The binder covered an exposed strand, its flanking loops and a small helical patch on the ABC protein of a Treponema cobalt transporter. It was a 65-residue minibinder that paired its strand 4 with the target strand and laid its helix 1 alongside.

Target sequence: MSADVAADTAVESCAGPLLELVNVSKSFERDCEVLHSVSFRVFPGDCVVLAGANGSGKTVLMNILAGLEPPSSGRVYMARGTTVGLAFQNADTQILGETVFEDCAFGPLQWGYSRAEIDARTNSALAAVSLLDRRDHYARALSGGEKRRLTVAGVLALDAKVVILDEPFANLDYPSVRQVVQLIISLKHAGKTLVIIAHEVEKILAAATRLCILSKGVISYDGTPQDALDSKIFSCYGLRDPLHCPRTLSDLLWT

Starting binder: HSEKREWQVSENVKATLQGNRIVFEFSGDDNETWRDILLEVYEEFGVREAEYDADKRTLDIELEQ

Co-folded model of the target and the binder:
């Protein structure tokens, strides 16, 4: 059921992957291999949750998918000029512009688009993340949740075909988490291809078309979220079961 | 069968064009520029598909017609 089903699913797709890793390994120092012959496919319209505990290699895999790191061995396939945009967990490292508009416009400006196209792309992207009304505000004065949405807008302004979100809910309060969930749902409904990097999946798993679990540098699960929930596999890989049902106060201890 | 054209893109990058296929070979220590090359090819010619192979150190691109 496991690997054969995943292979059959990939074979049954009429459209090939937008992005594929074939037997990718990554080492940083002698004898420090972080990824171990990882194969991973992203298809048009996917909403993949790429889950893993800290230390699983998910950040390294993310960086290879985004083109920020080359693999040490293996291959990276990209279809039809697939462009990949990444919104980092720490938005402060990604914000480059003084104002919200200037930050979101940075990519289109670097590509040499006309002023009219820059304005159109930037305004559309800011509207998509509900930041258009703040376009003239200082970018670094935004709340953490607003900064997170601004980094997504920057990715959208370049019309990236695959959008990678790095821990998009980390360190956000509940209202901000809800806003980010709604944004992800709207991007999915708009036909964007999404990869969401997370170690806690309960906030978004219901929106995912696929769940991939990376454990100790290996893809240990690649399938539907529902099958993963039914199989109760999360604790095997250092992840909390998203359907854990606490009944008492003491059940709220993560033991 | 198709006629080959080869050139140096930079000191560490060689390109070979044959038919609608262009292959970049990387000889330096840092292969991070392959994504930038791919984006430039996309902008200039259109790209049907591309593959970076870390073992061969090649970026292999099939151009759109």
């Amino acid at each position: 059921m496991s690997a054969d089903v995943a292979a059959d699913t990939a074979v049954e797709s009429c459209a090939g992957p937008l992005l594929e890793l074939v037997n990718v390994s990554k080492s940083f120092e002698r004898d420090c291999e972080v990824l171990h012959s990882v194969s991973f496919r992203v298809f048009p319209g996917d909403c993949v949750v790429l889950a893993g505990a800290n230390g699983s290699g998910k950040t390294v895999l993310m960086n290879i998918l985004a083109g920020l790191e080359p693999p040490s061995s293996g291959r990276v396939y990209m279809a039809r000029g697939t462009t990949v945009g990444l919104a980092f967990q720490n938005a402060d490292t990604q914000i480059l512009g003084e104002t919200v508009f200037e930050d979101c416009a940075f990519g289109p400006l670097q590509w040499g688009y006309s002023r009219a196209e820059i304005d159109a792309r930037t305004n559309s992207a800011l509207a998509a993340v509900s930041l258009l009304d703040r376009r003239d505000h200082y970018a670094r004065a935004l709340s953490g949740g607003e900064k997170r949405r601004l980094t997504v807008a920057g990715v959208l302004a370049l019309d990236a075909k695959v959008v990678i979100l790095d821990e998009p809910f980390a360190n956000l309060d509940y209202p901000s988490v809800r806003q980010v969930v709604q944004l992800i749902i709207s991007l999915k409904h708009a036909g964007k291809t999404l990869v969401i990097i997370a170690h806690e999946v309960e906030k978004i798993l219901a929106a995912a078309t696929r769940l991939c679990i990376l454990s100790k540098g290996v893809i240990s699960y690649d399938g539907t979220p529902q099958d993963a929930l039914d199989s109760k596999i999360f604790s095997c890989y250092g992840l909390r079961d998203p359907l854990h049902c606490p009944r008492t106060l003491s059940d709220l201890l993560w033991t | 069968h198709s006629e080959k054209r080869e050139w140096q893109v930079s000191e560490n990058v060689k390109a070979t064009l044959q038919g609608n296929r262009i292959v970049f070979e990387f000889s330096g220590d840092d292969n991070e520029t392959w994504r930038d090359i791919l984006l430039e090819v996309y902008e200039e010619f259109g790209v049907r598909e591309a593959e970076y192979d870390a073992d061969k150190r090649t970026l292999d691109i099939e151009l759109e017609q």

At the start, binder Arg48, Ala50, Tyr52 and Ala54 made backbone hydrogen bonds with target Arg80, Met78, Val76 and Gly74, respectively. From the binder's helix, Trp34 and Leu38 rested against target Met78. However plausible they seem, all structures and binding effects described here were computed, not measured.

## Round 1: A54G

The mutation A54G ranked better than the start and gave the new working design. In the loop after strand 4, binder Ala54 had touched target Pro71 and Ser73. Glycine gave up those contacts but kept the backbone bond to target Gly74, while binder Trp34 gained packing against target Gly67 and Pro70. Removing the methyl group may have let the binder settle more comfortably.

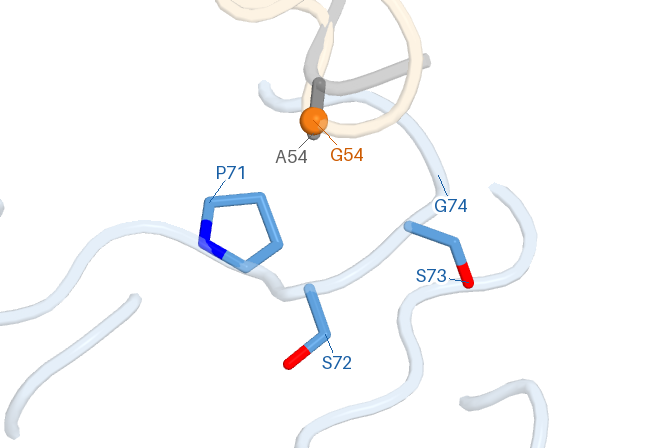
A54G beside target Pro71, Ser73 and Gly74, with the old side chain in gray, the new residue in orange and the target's residues in blue. Dashes in these pictures mark polar contacts in a single prediction; some don't hold up in repeat predictions, and the text doesn't count them.

## Round 2: D55N

Predicted binding was unchanged by D55N, which was not kept. Like the aspartate, binder Asn55 lay against target Ser73 and hydrogen-bonded to the backbone of Gly74. The negative charge therefore seemed dispensable at this loop position.

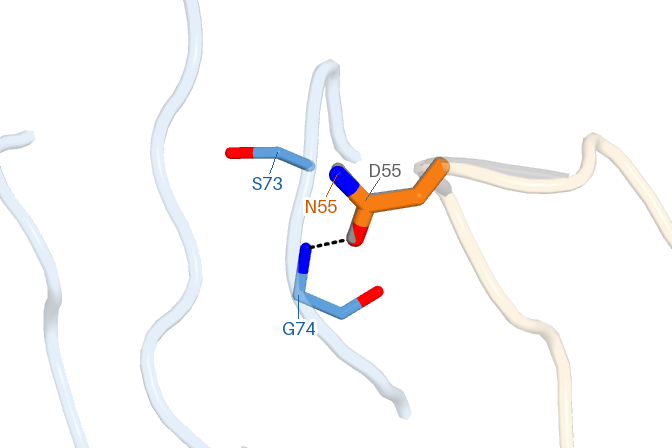
D55N near target Ser73 and Gly74.

## Round 3: A50N

A50N ranked far worse and was dropped. Binder Ala50 had sat within the paired strand, bonded through its backbone to target Met78, but the variant could not be placed reliably on the target. A larger, polar side chain probably fitted poorly beside the nonpolar methionine.

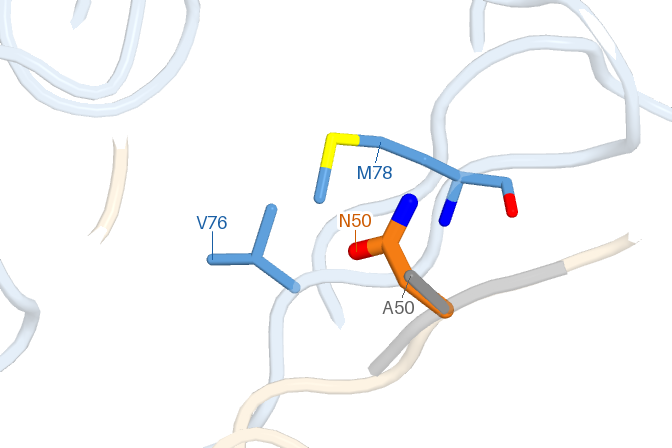
A50N laid onto the earlier design's pose, with target Val76 and Met78.

## Round 4: W34Y/E43K

With W34Y/E43K, predicted binding was greatly improved, and both helix mutations joined the working design. Binder Trp34 had contacted target Gly67, Pro70, Val76 and Met78, whereas the smaller tyrosine lay along the target loop at Gly67, Glu69 and Pro70. Binder Lys43 kept the glutamate's packing against target Trp111 and added a hydrogen bond to the backbone of Gln110, as an amino group can donate to a carbonyl where a carboxylate cannot. Binder Arg35 also gained a bond to the backbone of target Leu68. This round could not divide the credit between the mutations.

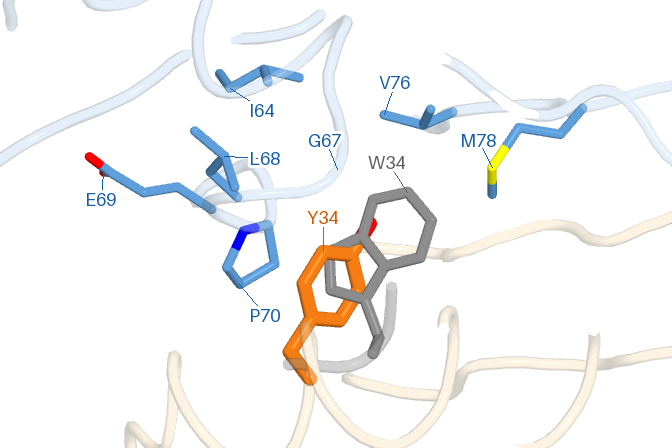
W34Y among target Gly67, Glu69, Pro70, Val76 and Met78.

## Round 5: Y42L/E49L

The pair Y42L/E49L was computed to be strongly unfavorable and was discarded. Binder Tyr42 had touched target Gly81 and Thr83 and bonded to the backbone of Thr82, while binder Glu49 had packed against and hydrogen-bonded to target Tyr77. Leucine side chains can make neither bond. The binder shifted to a different pose, with its Leu42 on target Met78 and its Leu49 only grazing the surface. Either mutation could have been responsible.

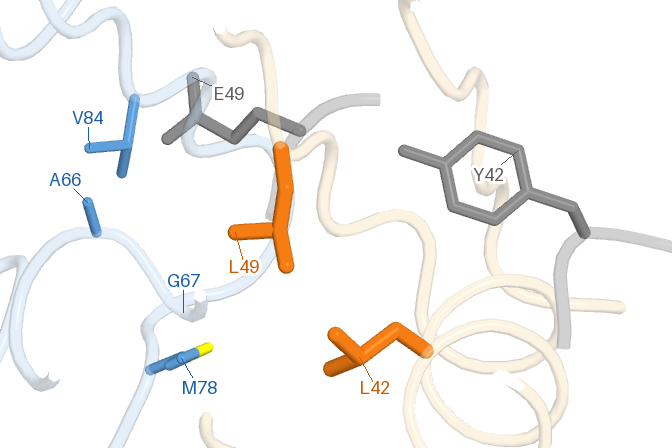
Y42L/E49L with the old binder laid onto the new pose, near target Ala66, Gly67, Met78 and Val84.

## Round 6: L39V/R48K

L39V/R48K ranked about level with the working design, which stayed as it was. Binder position 39 only brushed target Trp111 with either side chain. Binder Lys48 kept the arginine's bonds to target Arg80 and Gly81, which ran between backbones and so could plausibly survive a conservative exchange.

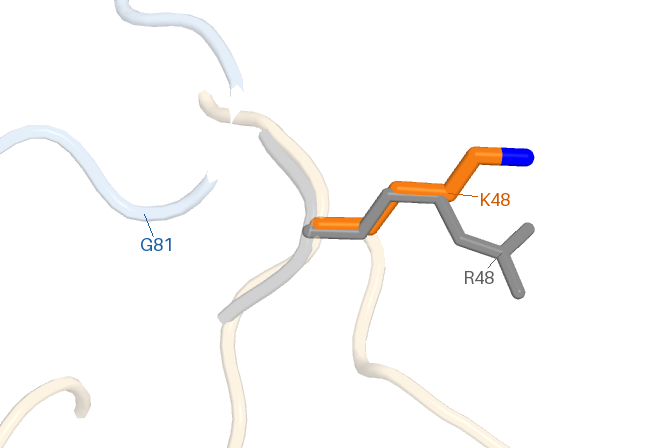
R48K next to target Gly81.

## Round 7: R48T/E51D

Predicted binding was sharply reduced by R48T/E51D, and the pair was set aside. Binder Asp51 preserved the salt bridge to target Arg75. Binder Thr48 held the backbone bond to target Gly81 but lost the one to Arg80, and binder Val47 switched its bond from target Gly81 to Arg80. Binder Lys43 also lost its bond to target Gln110. The rearranged end of the strand pairing may have accounted for the cost.

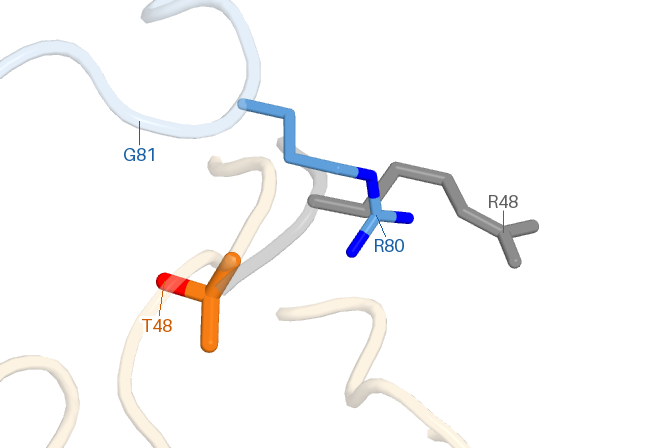
R48T with target Arg80 and Gly81.

## Round 8: Y42Q/E51D

Y42Q/E51D was computed to be roughly neutral and was not carried forward. Binder Asp51 again paired with target Arg75, while binder Gln42 retained only a faint contact with target Gly81. New contacts, including a hydrogen bond from binder Asn31 to target Lys26, may have offset the loss of the ring. Tolerance at these positions cast suspicion on E49L in round 5 and R48T in round 7, though neither was tested alone.

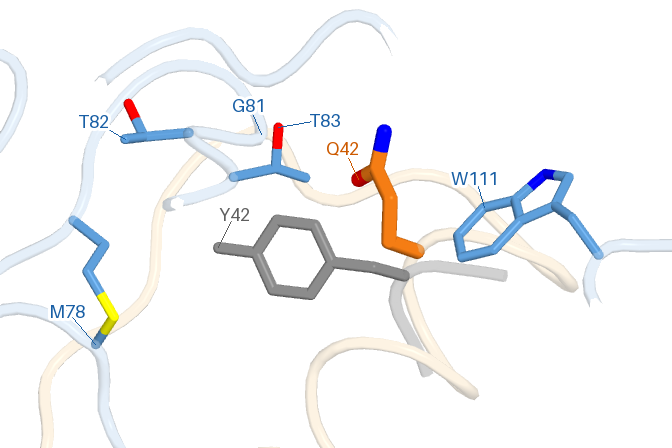
Y42Q near target Gly81, Thr82, Thr83 and Trp111.

## Round 9: E49V/D55K

The variant E49V/D55K ranked far worse and was rejected. Binder Val49 could not replace the glutamate's hydrogen bond to target Tyr77, and binder Lys55 scarcely reached target Ser73, where the aspartate had rested. Bonds to target Gln110 and Gly81 also disappeared. As in round 5, a nonpolar residue at binder position 49 accompanied a large loss, but again alongside another mutation.

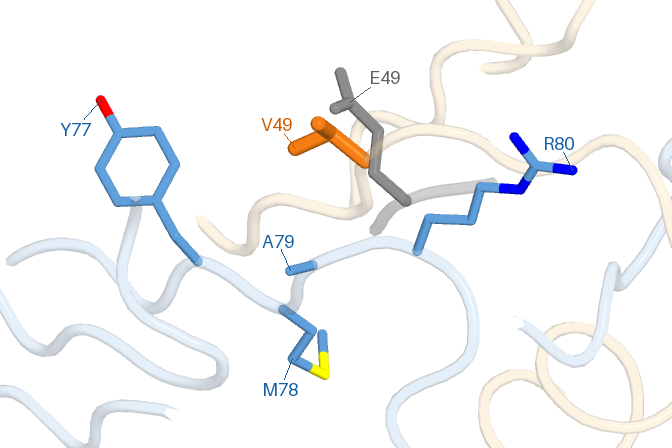
E49V beside the target segment from Tyr77 to Arg80.

## Round 10: D53P

D53P greatly reduced predicted binding and was not kept. Binder Asp53 had leaned on target Arg75, and with proline no dependable binding arrangement emerged. Proline restricts the backbone and lacks an amide hydrogen, so it likely distorted the strand between binder Tyr52 and Gly54, both of which had bonded to the target.

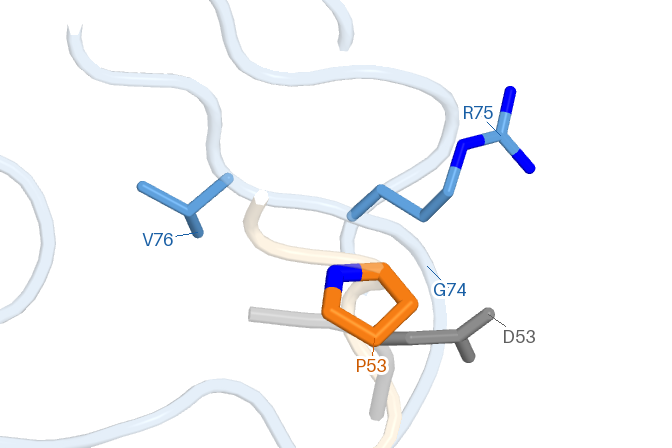
D53P laid onto the earlier design's pose, with target Gly74, Arg75 and Val76.

## Round 11: Y34W/E49D

Y34W/E49D ranked worse, so the working design stood. The restored binder Trp34 reached target Met78 but left Glu69, and binder Arg35 moved its hydrogen bond from target Leu68 to Ala66. Binder Asp49 kept the bond to target Tyr77 and added one to the backbone of Arg80. The result was consistent with a preference for tyrosine at binder position 34, although the shorter acid could also have contributed.

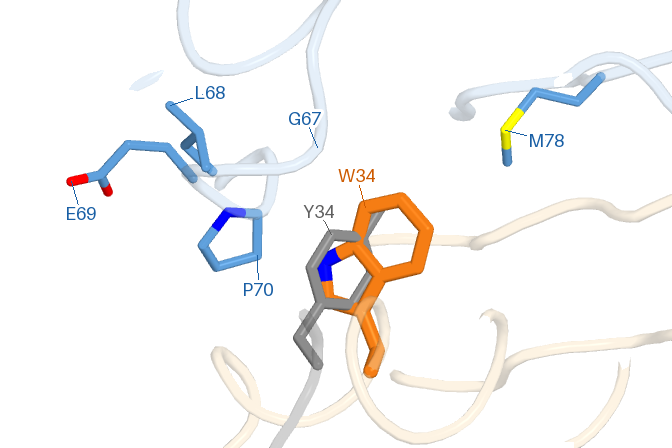
Y34W among target Gly67, Glu69, Pro70 and Met78.

## Round 12: T33S

T33S left the ranking essentially unchanged and was not adopted. Neither threonine nor serine at this binder helix position made lasting contact with the target, which probably explained the indifference.

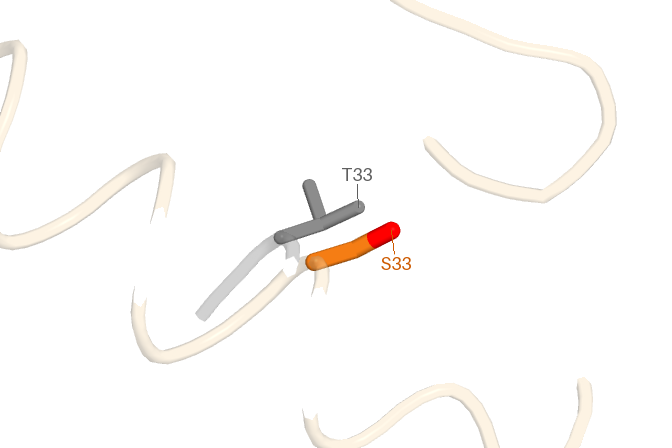
T33S, with no target residue close enough to be drawn.

## Round 13: Y52K/D53I

Together, Y52K/D53I were computed to be highly unfavorable and were dropped. Binder Tyr52 had covered target Pro70 and Pro71 while its backbone paired with Val76, and binder Asp53 had touched target Arg75. The variant's position on the target was uncertain. Aromatic rings pack well against proline, so losing the tyrosine was a plausible cause, but the isoleucine could not be excluded.

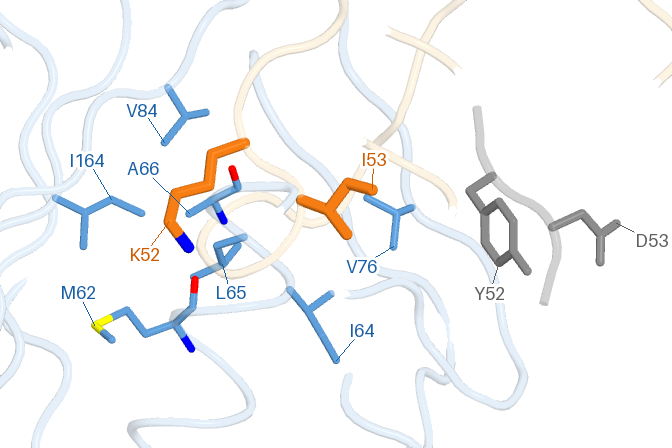
Y52K/D53I laid onto the earlier design's pose, with target residues including Ile64, Leu65 and Val76.

## Round 14: D55Y

Predicted binding was reduced by D55Y, and the aspartate stayed. Binder Tyr55 touched target Gly74 as well as Ser73, and binder Glu64 gained a salt bridge with target Arg80. However, binder Lys43 and Arg48 lost their bonds to target Gln110 and Gly81, respectively. Bulk at one end of the interface may have loosened the other.

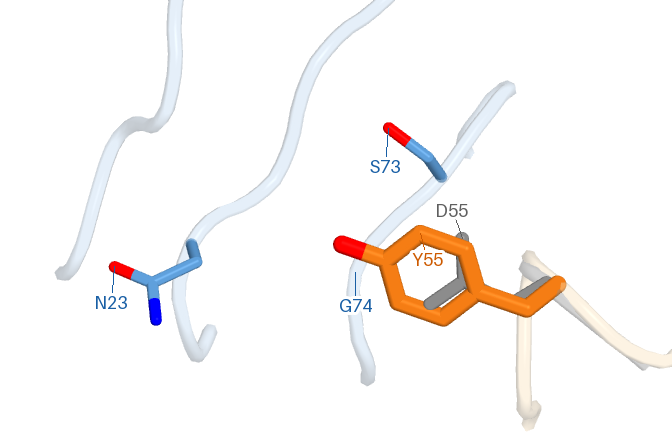
D55Y near target Asn23, Ser73 and Gly74.

## Round 15: V47I/D55L

V47I/D55L ranked worse and was left behind. Binder Val47, just before strand 4, had nestled against target Gly81 and shared a backbone bond with it, whereas the larger isoleucine only skimmed that loop. Binder Leu55 lost the contact with target Ser73. Both ends of the strand thus appeared less well seated, and either could have mattered.

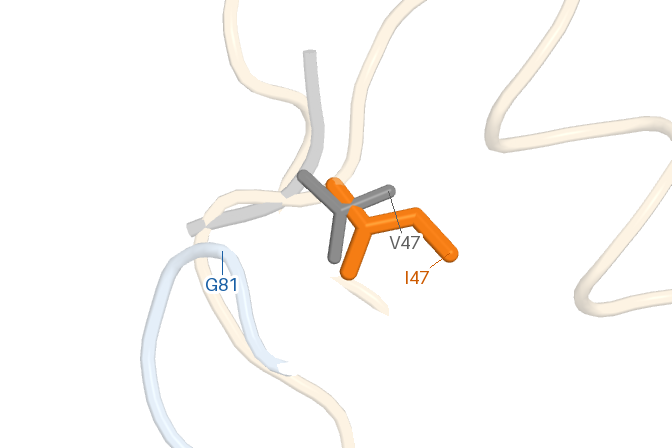
V47I next to target Gly81.

## Round 16: N31Y

N31Y made no appreciable difference to predicted binding and was not retained. Binder Asn31 had hardly reached the target, while tyrosine hydrogen-bonded to target Lys26 and lay against Glu69 and Pro70. Binder Leu38, however, lost its contact with target Met78, perhaps cancelling the gain.

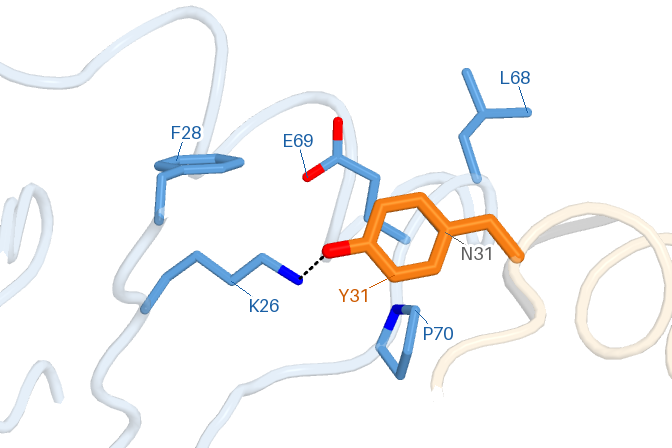
N31Y near target Lys26, Leu68, Glu69 and Pro70.

## The resulting design

The best design overall was that of round 4, which carried W34Y/E43K/A54G and ranked far better than the start.

Final binder: HSEKREWQVSENVKATLQGNRIVFEFSGDDNETYRDILLEVYKEFGVREAEYDGDKRTLDIELEQ

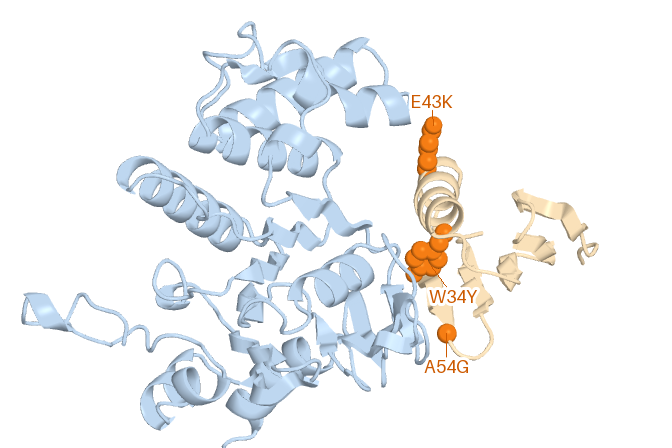
The final complex, with the target in pale blue, the binder in pale orange and the side chains that differ from the start as orange spheres.

## What this target wanted

The confidently modelled interface rested on backbone pairing of binder positions 47, 48, 50, 52 and 54 with the target stretch from Gly74 to Gly81. Along it, the predictions favored valine at 47, a long basic residue at 48, glutamate at 49 for target Tyr77, a small alanine at 50 beside target Met78, and glycine at 54. An acid at 51 met target Arg75, and tyrosine at 52 covered the target prolines. On the binder's helix, the favored combination was Tyr34 against the target loop around Pro70 with Lys43 reaching target Gln110 and Trp111. Several of these preferences came only from paired mutations.

The predictions tolerated the substitutions tried at binder positions 31, 33 and 39, but disfavored asparagine at 50, proline at 53 and bulk at 55, where aspartate or asparagine sufficed. Less directly, they argued against threonine at 48, nonpolar residues at 49 and loss of the ring at 52.